Designing a minibinder against an Smr/MutS family protein

The target is an Smr/MutS family protein from Oscillospiraceae, and the sequence shown may be just one domain of it.

Target sequence: PPTRPAQKGDTVELVKMGTQATVLEVNKDGSLQLQAGILKINAKQDEVRVVEGESIKTAKKVVARAEHKLRSLGASPEVDLRGMMTDEAIGALDLFLDNAVLGRLNEVRIIHGKGTGAVRKAVREHLKRSRYVKSFRPGRYGEGEDGVTIAELR

Starting binder, 88 residues: GMIIHFQRGDDVFSARVEPAESDDPDALRARFHAPRPSRLADRVRAKIEGILNLPDSTRIEKYQMILAYANFIVRDTPGLTAVVDVIN

Here is the predicted structure of the unmutated complex.
Amino acid sequence: PPTRPAQKGDTVELVKMGTQATVLEVNKDGSLQLQAGILKINAKQDEVRVVEGESIKTAKKVVARAEHKLRSLGASPEVDLRGMMTDEAIGALDLFLDNAVLGRLNEVRIIHGKGTGAVRKAVREHLKRSRYVKSFRPGRYGEGEDGVTIAELR
Amino acid sequence: GMIIHFQRGDDVFSARVEPAESDDPDALRARFHAPRPSRLADRVRAKIEGILNLPDSTRIEKYQMILAYANFIVRDTPGLTAVVDVIN
């Protein structure tokens, strides 16, 4: 529980969620505008605890452990989109790329097949627009050739 | 609990994450609201649901993973913003 009201500039912990954040502003009603990474968080005074010293280290360790778990979740070097309709394939590709980037993979294999080429075309157009993707190429011999696209991630 | 409000242009959606009615003290549930069909909202929903279904994670760890994911997706999706409201 807090021992004093949080003020602008304080480091606080969200009591129920363990998130550490910085107080950006205190509103007229005493509620708080916080920042955690790029996220803006609205909270009340009784939902935070001002933290100092060793408590800051402990809170940072909890966050780091959760981030490690998140990075481990679902990371795979390849995704198989065969048999999917184009819209379904792009949705699966988006989620796959999120997980691959979170897992800090450098290169991934995207299996779309040959078929009519519709999924392959849609995949490659999507990769051109993705912030995650530095470059991409068709598979080489032994990699799946025309049925696969290899993407290098940023 | 919390509500995360996402917006990218006209693409507006939210996730309300709170303790579940369960004998598992670490269980959380999510309610999603997206007034229009949204591939981005579906992607965010799928990831949050995946996190909520993880075995052997505490409630705090689940909140932290969801917030870390929100940080990631907002940082890496042009035009996307998010605001979190802490709720009881």
């Amino acid at each position: 529980p807090p021992t004093r009201p949080a003020q602008k500039g304080d480091t606080v912990e969200l009591v129920k969620m363990g998130t550490q954040a910085t107080v950006l502003e205190v509103n007229k009603d005493g509620s708080l505008q916080l920042q955690a990474g790029i996220l803006k968080i609205n909270a009340k005074q009784d939902e935070v605890r001002v933290v100092e010293g060793e408590s800051i280290k402990t809170a940072k360790k909890v966050v780091a452990r959760a981030e490690h778990k998140l990075r481990s979740l679902g990371a795979s070097p390849e995704v198989d989109l065969r048999g999917m309709m184009t819209d379904e394939a792009i949705g699966a590709l988006d989620l796959f790329l999120d997980n691959a980037v979170l897992g800090r993979l450098n290169e991934v294999r995207i299996i779309h097949g040959k078929g009519t080429g519709a999924v392959r075309k849609a995949v490659r157009e999507h990769l051109k627009r993705s912030r995650y993707v530095k470059s991409f190429r068709p598979g080489r011999y032994g990699e799946g050739e025309d049925g696969v696209t290899i993407a290098e991630l940023r | 609990g919390m509500i995360i409000h996402f917006q990218r242009g006209d693409d507006v959606f939210s996730a309300r994450v709170e303790p579940a009615e369960s004998d598992d003290p670490d269980a959380l549930r999510a309610r999603f609201h997206a007034p229009r069909p949204s591939r981005l909202a579906d992607r965010v929903r799928a990831k949050i649901e995946g996190i909520l279904n993880l075995p052997d994670s505490t409630r705090i760890e689940k909140y932290q993973m969801i917030l870390a994911y929100a940080n990631f997706i907002v940082r890496d999706t042009p035009g996307l913003t998010a605001v979190v409201d802490v709720i009881n």

The site on the target spans strands and loops around Met17 and from Ala36 to Ala43, a helix running from Val62 to Leu73, another from Asp94 to Leu102, and a loop bearing Arg131 and Tyr132. All structures and binding changes here come from computational prediction, with nothing measured in a laboratory.

Each round makes replacements in the template, the best design so far, and is judged against it. Three-letter names denote target residues unless marked as the binder's.

1. What happens when glycine 50 goes to glutamate in the binder's first helix, leucine 54 to asparagine in the following loop, and isoleucine 60 to glutamate in the second helix? The modelled interface improves, and this design becomes the template. Glutamate 50 packs against Leu73, where glycine made no lasting contact, while positions 54 and 60 stay against Leu73 and Met17, respectively. The added packing may help, but the three replacements cannot be separated here.

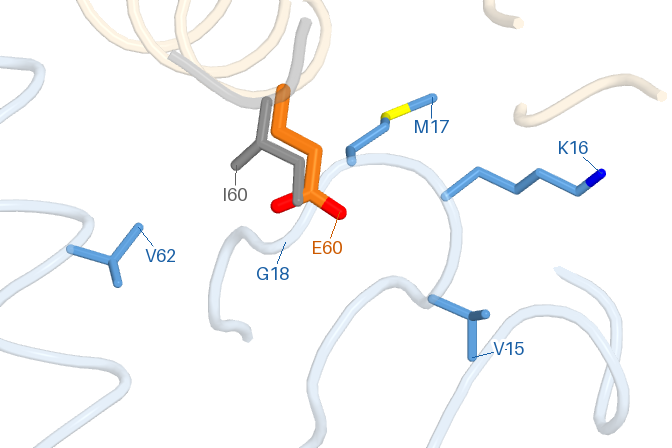
Isoleucine 60 to glutamate near the target's Met17, Gly18 and Val62, with the old side chain gray, the new one orange and target residues blue. These views use one predicted model apiece and draw its polar contacts as dashes; some don't hold up in repeat predictions, and the text doesn't count them.

2. How does a charge reversal in the second helix, glutamate 61 to arginine, fare? Predicted binding is about the same, so the template stands. The salt bridge to Lys69 goes, and arginine lies against Ala66 and the like-charged Arg65. That sounds costly, but the binder's Arg39 gains a salt bridge to Asp94, which may compensate.

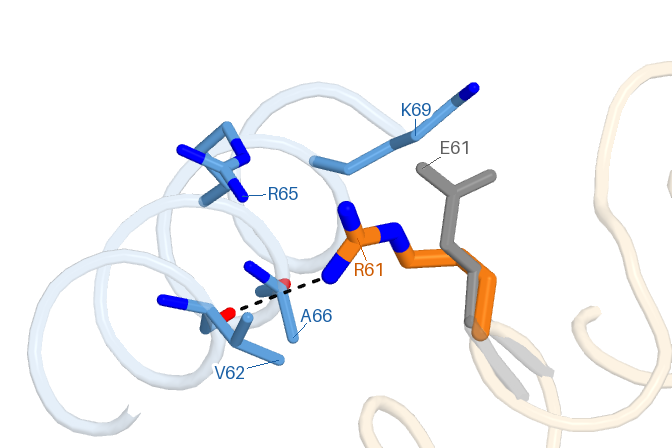
Glutamate 61 to arginine, beside the target's Arg65, Ala66 and Lys69.

3. What follows from changing leucine 67 to glycine, midway along the second helix? The modelled interface neither improves nor deteriorates, and the template is kept. Leucine rests on Thr19, whereas glycine only grazes Leu39, and the binder's Gln64 loses its hydrogen bond to the Met17 backbone. Apparently neither interaction is essential.

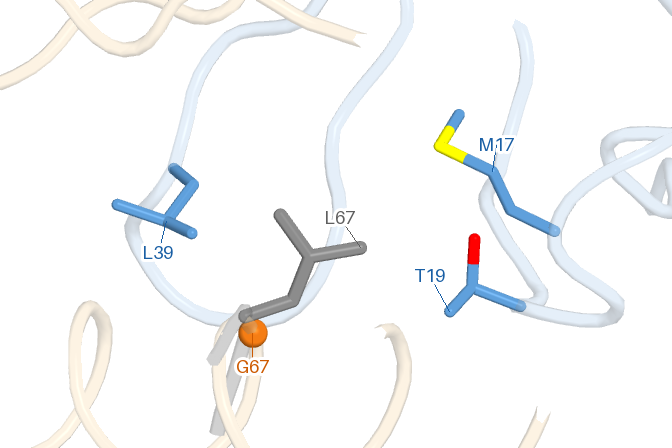
Leucine 67 to glycine, with the target's Met17, Thr19 and Leu39.

4. And glutamate 60 to arginine, near the start of that helix? There is no clear predicted gain or loss, and glutamate stays. Arginine still lies on Met17 and adds a salt bridge to Glu13 and a hydrogen bond to the Val15 backbone. Such bonds may earn little because polar groups must give up water to form them.

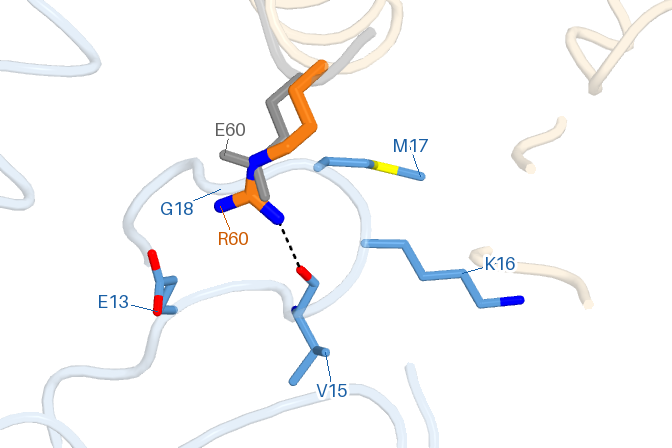
Glutamate 60 to arginine, with the target's Glu13, Val15 and Met17.

5. Suppose serine 57 goes to glycine in the loop, with glutamate 61 to leucine and arginine 75 to histidine in the second helix: what then? Predicted binding holds level, and the template remains. Leucine trades the Lys69 salt bridge for nonpolar contact with Ala66 and Lys69. Glycine gives up a faint touch on Lys69, and histidine, like arginine, only brushes Ile38. The salt bridge again looks dispensable.

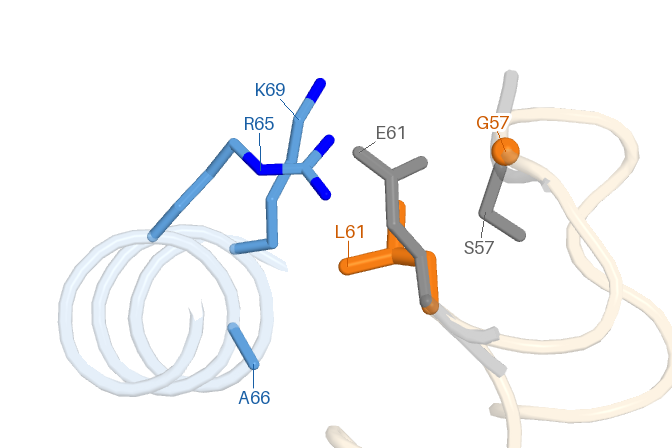
Glutamate 61 to leucine and serine 57 to glycine, near the target's Arg65, Ala66 and Lys69.

6. What do methionine 65 to leucine and aspartate 76 to glutamate in the second helix do, together with valine 86 to leucine in the fourth strand? They leave predicted binding much as it was and are not adopted. Leucine 65 covers the same patch of Ala66, Lys69, Leu70 and Leu73, and position 76 keeps its backbone hydrogen bond to Arg131. Leucine 86 adds Ile41 to its neighbors, though binder positions 50 and 51 lose packing. Similar chemistry seems to do similar work.

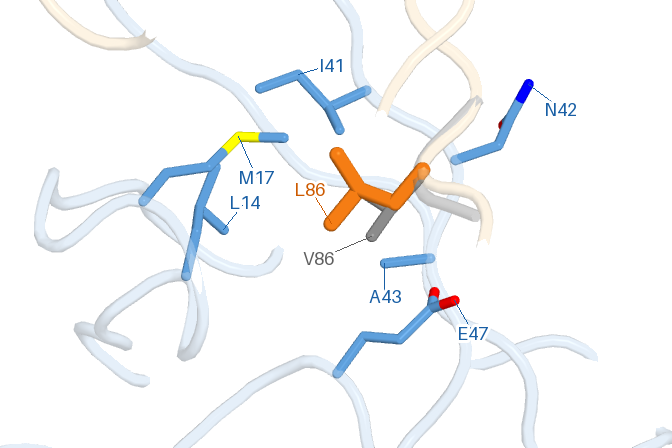
Valine 86 to leucine, among the target's Leu14, Met17, Ile41 and Ala43.

7. Where do leucine 67 to alanine and isoleucine 73 to histidine in the second helix, plus alanine 82 to tyrosine in the fourth strand, take us? To a large predicted loss, so the template is retained. Alanine gives up Thr19, histidine scarcely reaches Tyr132, and tyrosine presses on Leu39, which alanine 82 only skimmed. Since glycine is tolerated at 67, suspicion falls on the other two, which might disturb the binder's own packing or crowd Leu39.

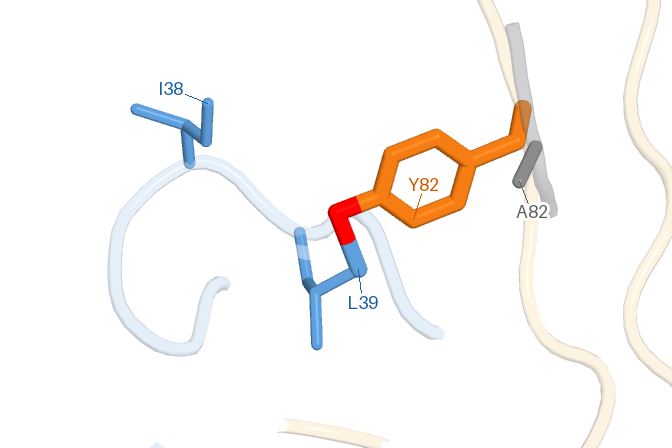
Alanine 82 to tyrosine, beside the target's Ile38 and Leu39.

8. What comes of isoleucine 51 to leucine in the first helix, glutamate 61 to aspartate in the second, and valine 86 to alanine in the fourth strand? The modelled interface deteriorates sharply, and the design is dropped. No reliable placement of the binder emerges, so only the old contacts can be read. Isoleucine packs on Leu70 and Leu73, glutamate pairs with Lys69, and valine nestles among Leu14, Met17 and Ala43. Position 61 has been forgiving, so the reshaped or shrunken hydrophobic side chains are likelier causes.

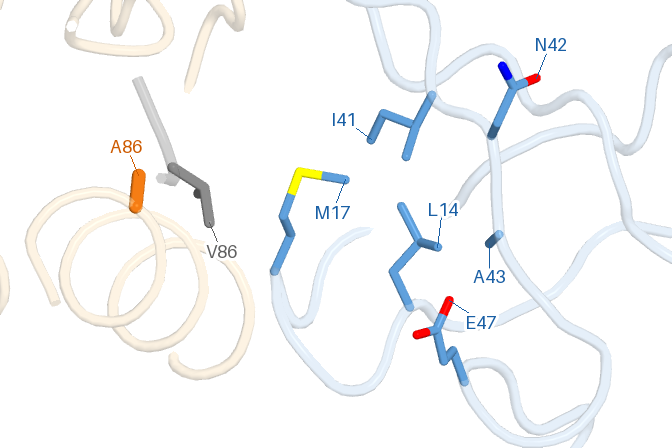
Valine 86 to alanine, with the target's Leu14, Met17, Ile41 and Ala43.

9. What is the effect of methionine 2 to arginine in the first strand, glutamate 50 to lysine in the first helix, and serine 57 to arginine in the loop? Together they are predicted to weaken binding greatly, and none is kept. Arginine 2 loses most of methionine's contact with Met17, and arginine 57 comes close to the positive Lys69. Lysine 50 stays on Leu73 and hydrogen-bonds to its backbone. Repulsion and lost packing could both contribute.

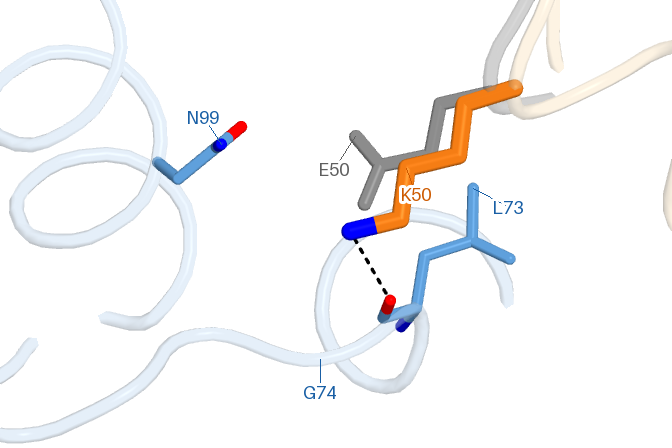
Glutamate 50 to lysine, near the target's Leu73, Gly74 and Asn99.

10. How about asparagine 71 to phenylalanine in the second helix, threonine 77 to glutamate in the loop beyond, and alanine 82 to tyrosine? The predicted loss is large, and the template is unchanged. Asparagine's amide hydrogen-bonds to the backbone of Ala36 and Ile38, which a phenyl ring cannot do, and the ring simply leans on Ile38. Glutamate loses a marginal contact with Arg131, and tyrosine again meets Leu39. The missing hydrogen bonds are a plausible cause, but tyrosine 82 also appears in the loss of round 7.

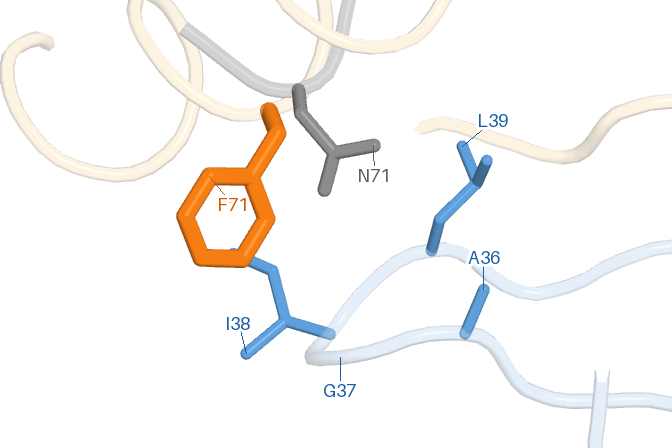
Asparagine 71 to phenylalanine, against the target's Ala36, Gly37, Ile38 and Leu39.

11. What if tyrosine 63 goes to phenylalanine and leucine 67 to serine in the second helix, with alanine 82 to leucine? This is predicted to impair binding and is set aside. Phenylalanine keeps the Met17 contact, serine hardly reaches Thr19, and leucine packs on Leu39. Every enlargement of position 82 so far accompanies a loss, which suggests limited room, although it is never tested alone.

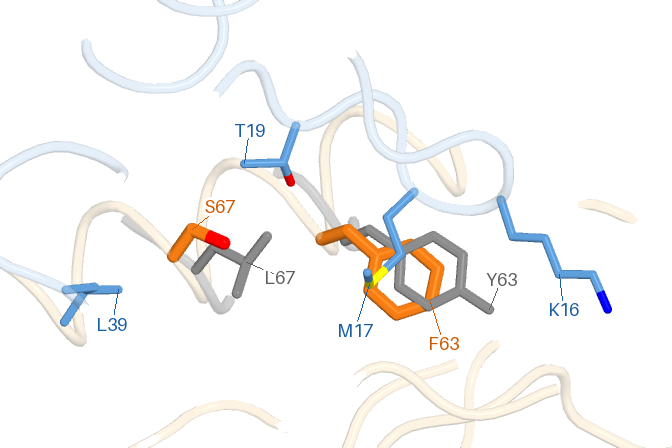
Tyrosine 63 to phenylalanine and leucine 67 to serine, near the target's Met17, Thr19 and Leu39.

12. What does changing glutamate 60 to isoleucine, the starting residue, do? The modelled interface is essentially unchanged in quality, and the template stays. Both side chains rest on Met17. With acidic, basic and hydrophobic residues all comparable here, the gain in round 1 probably comes from position 50, position 54 or both.

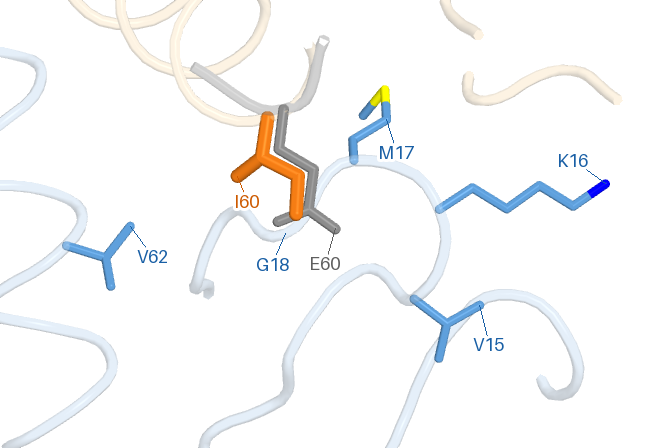
Glutamate 60 to isoleucine, with the target's Met17, Gly18 and Val62.

13. How does the binder take arginine 43 to glutamine in the first helix, with alanine 68 to proline and asparagine 71 to glutamine in the second? The result is a predicted loss, and we keep the template. A hydrogen bond replaces the salt bridge from position 43 to Asp98. The longer amide at 71 holds the Ala36 backbone but loses that of Ile38. Proline packs on Glu67, yet it tends to distort helices, so any of the three could be responsible.

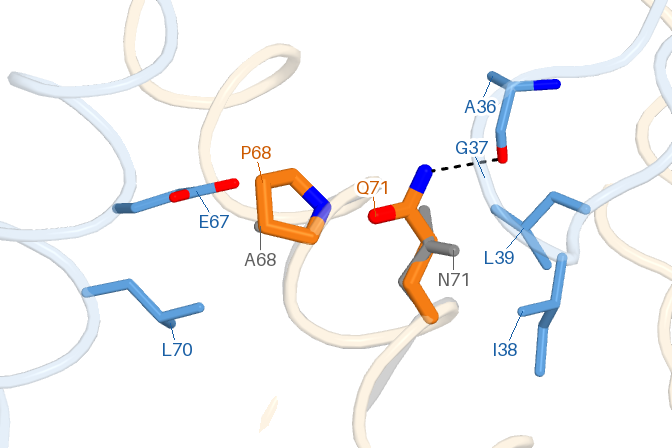
Asparagine 71 to glutamine and alanine 68 to proline, with the target's Ala36, Ile38, Leu39 and Glu67.

14. What about alanine 70 to arginine and phenylalanine 72 to alanine in the second helix, with valine 84 to isoleucine in the fourth strand? Binding is predicted to weaken severely, so these are discarded. The complex cannot be modelled with confidence. In the template, alanine sits on Leu39, phenylalanine covers Val101 and Leu102, and valine packs on Ile41. Removing the ring or forcing a long, charged side chain against Leu39 could each be damaging, though neither is isolated.

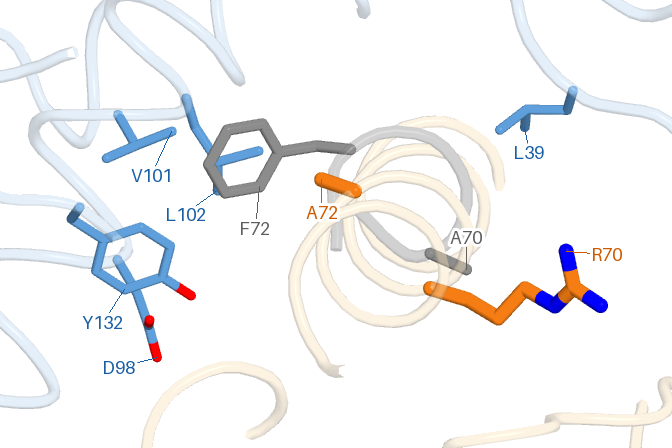
Phenylalanine 72 to alanine and alanine 70 to arginine, with the target's Leu39, Val101, Leu102 and Tyr132.

15. What happens with aspartate 76 to tyrosine, at the end of the second helix? It is predicted to strengthen binding and enters the template. The backbone hydrogen bond to Arg131 gives way to packing on Val101 and Tyr132, and the binder's Phe72 gains contact with Asp98. An uncharged side chain able to lie on these residues seems to suit the spot better than an acid.

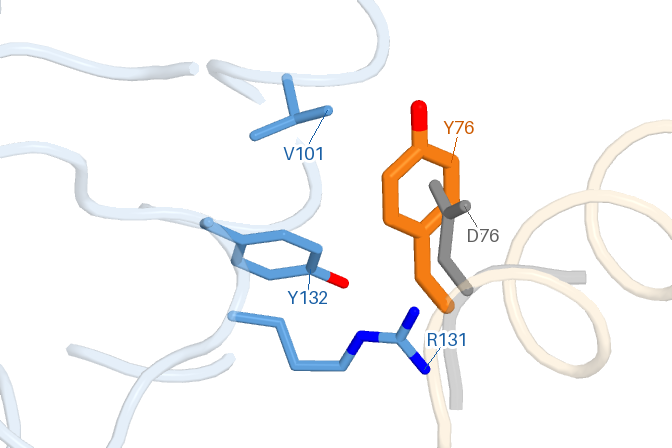
Aspartate 76 to tyrosine, beside the target's Val101, Arg131 and Tyr132.

16. And valine 74 to isoleucine, nearby in the same helix? The prediction barely moves, so valine is retained. Both branched side chains pack on Ile38, and although neighboring contacts with Leu39 rearrange, the extra carbon appears to add little.

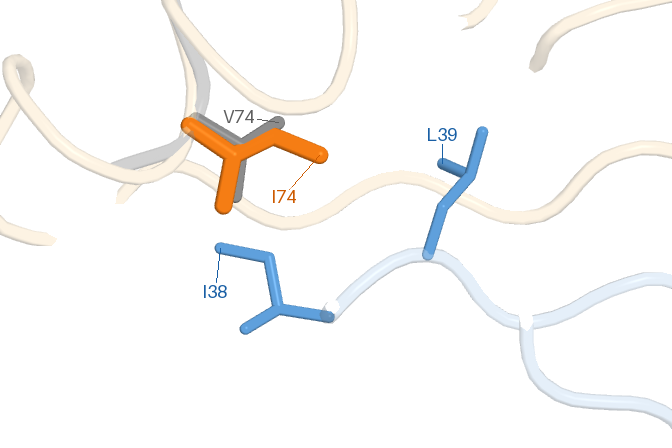
Valine 74 to isoleucine, with the target's Ile38 and Leu39.

17. What results from lysine 47 to glutamine in the first helix, with alanine 68 to leucine and tyrosine 76 to asparagine in the second? A predicted gain, and all three pass into the template. Glutamine keeps the hydrogen bond to Asn99 and exchanges one to the Leu73 backbone for packing on Leu95. Leucine lies against Ala66 and Glu67, where alanine hardly met the target helix. Asparagine keeps Tyr132 but lets go of Val101. The new packing may outweigh that loss, but no single replacement can be credited.

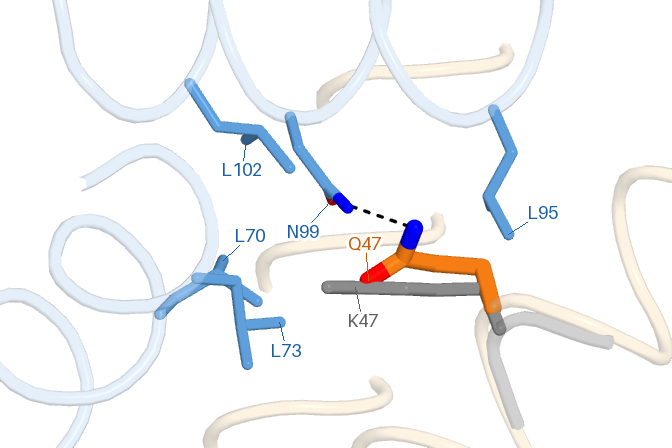
Lysine 47 to glutamine, among the target's Leu73, Leu95 and Asn99.

18. What does valine 84 to phenylalanine do in the fourth strand? The modelled interface deteriorates, and valine remains. The backbone hydrogen bonds to Lys40 and Asn42 survive, as does packing on Ile41. The ring also reaches Leu39, while the binder's Ala70 loses its contact there. The extra bulk may therefore displace a better fit.

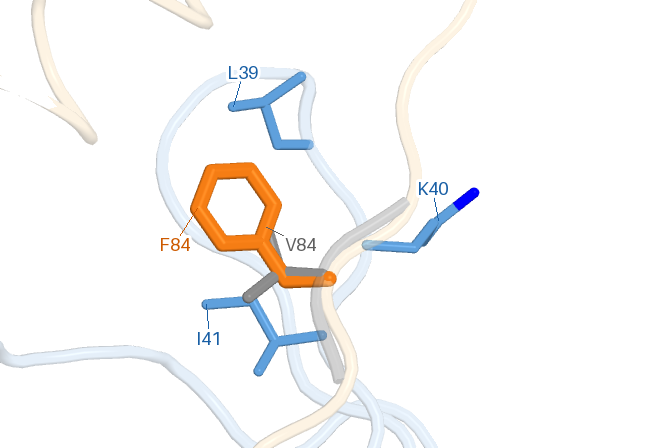
Valine 84 to phenylalanine, with the target's Leu39, Lys40 and Ile41.

The best design is the template from round 17, with a confidently modelled interface and a large predicted gain over the start. It carries the binder's new Gln47, Glu50, Asn54, Glu60, Leu68 and Asn76.

Final binder: GMIIHFQRGDDVFSARVEPAESDDPDALRARFHAPRPSRLADRVRAQIEEILNNPDSTREEKYQMILLYANFIVRNTPGLTAVVDVIN

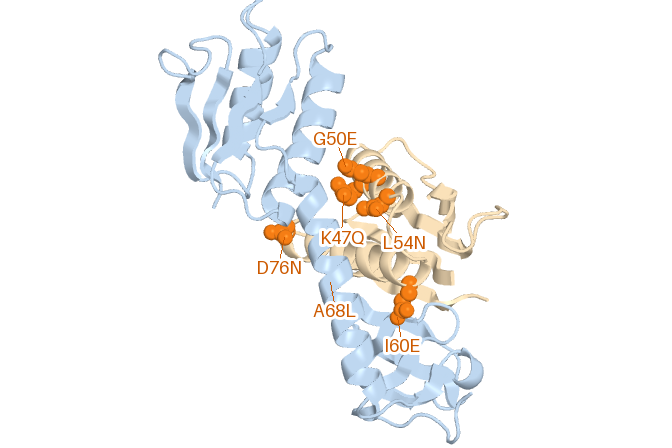
The whole final complex, with the target pale blue, the binder pale orange and side chains that differ from the start as orange spheres.

So what does this target want? The predictions favor hydrophobic side chains along its helices: isoleucine 51 on Leu70, methionine or leucine 65 and leucine 68 around Ala66, and phenylalanine 72 on Val101 and Leu102. Polar partners accompany them, with arginine 43 at Asp98, glutamine 47 and glutamate 50 at Asn99, and an uncharged residue 76 against Tyr132. On the strand side, the favored designs keep asparagine 71 bonded to the backbone of Ala36 and Ile38, and pair the fourth strand with Lys40 and Asn42, using valine at 84 and valine or leucine at 86. Positions 60, 61 and 67 tolerate considerable change.

The predictions disfavor bulk near Leu39, most clearly phenylalanine at 84 and possibly larger residues at 70 and 82. On evidence from combined replacements only, they also argue against alanine at 72 or 86, proline within the second helix, and added positive charge at positions 2, 50 and 57.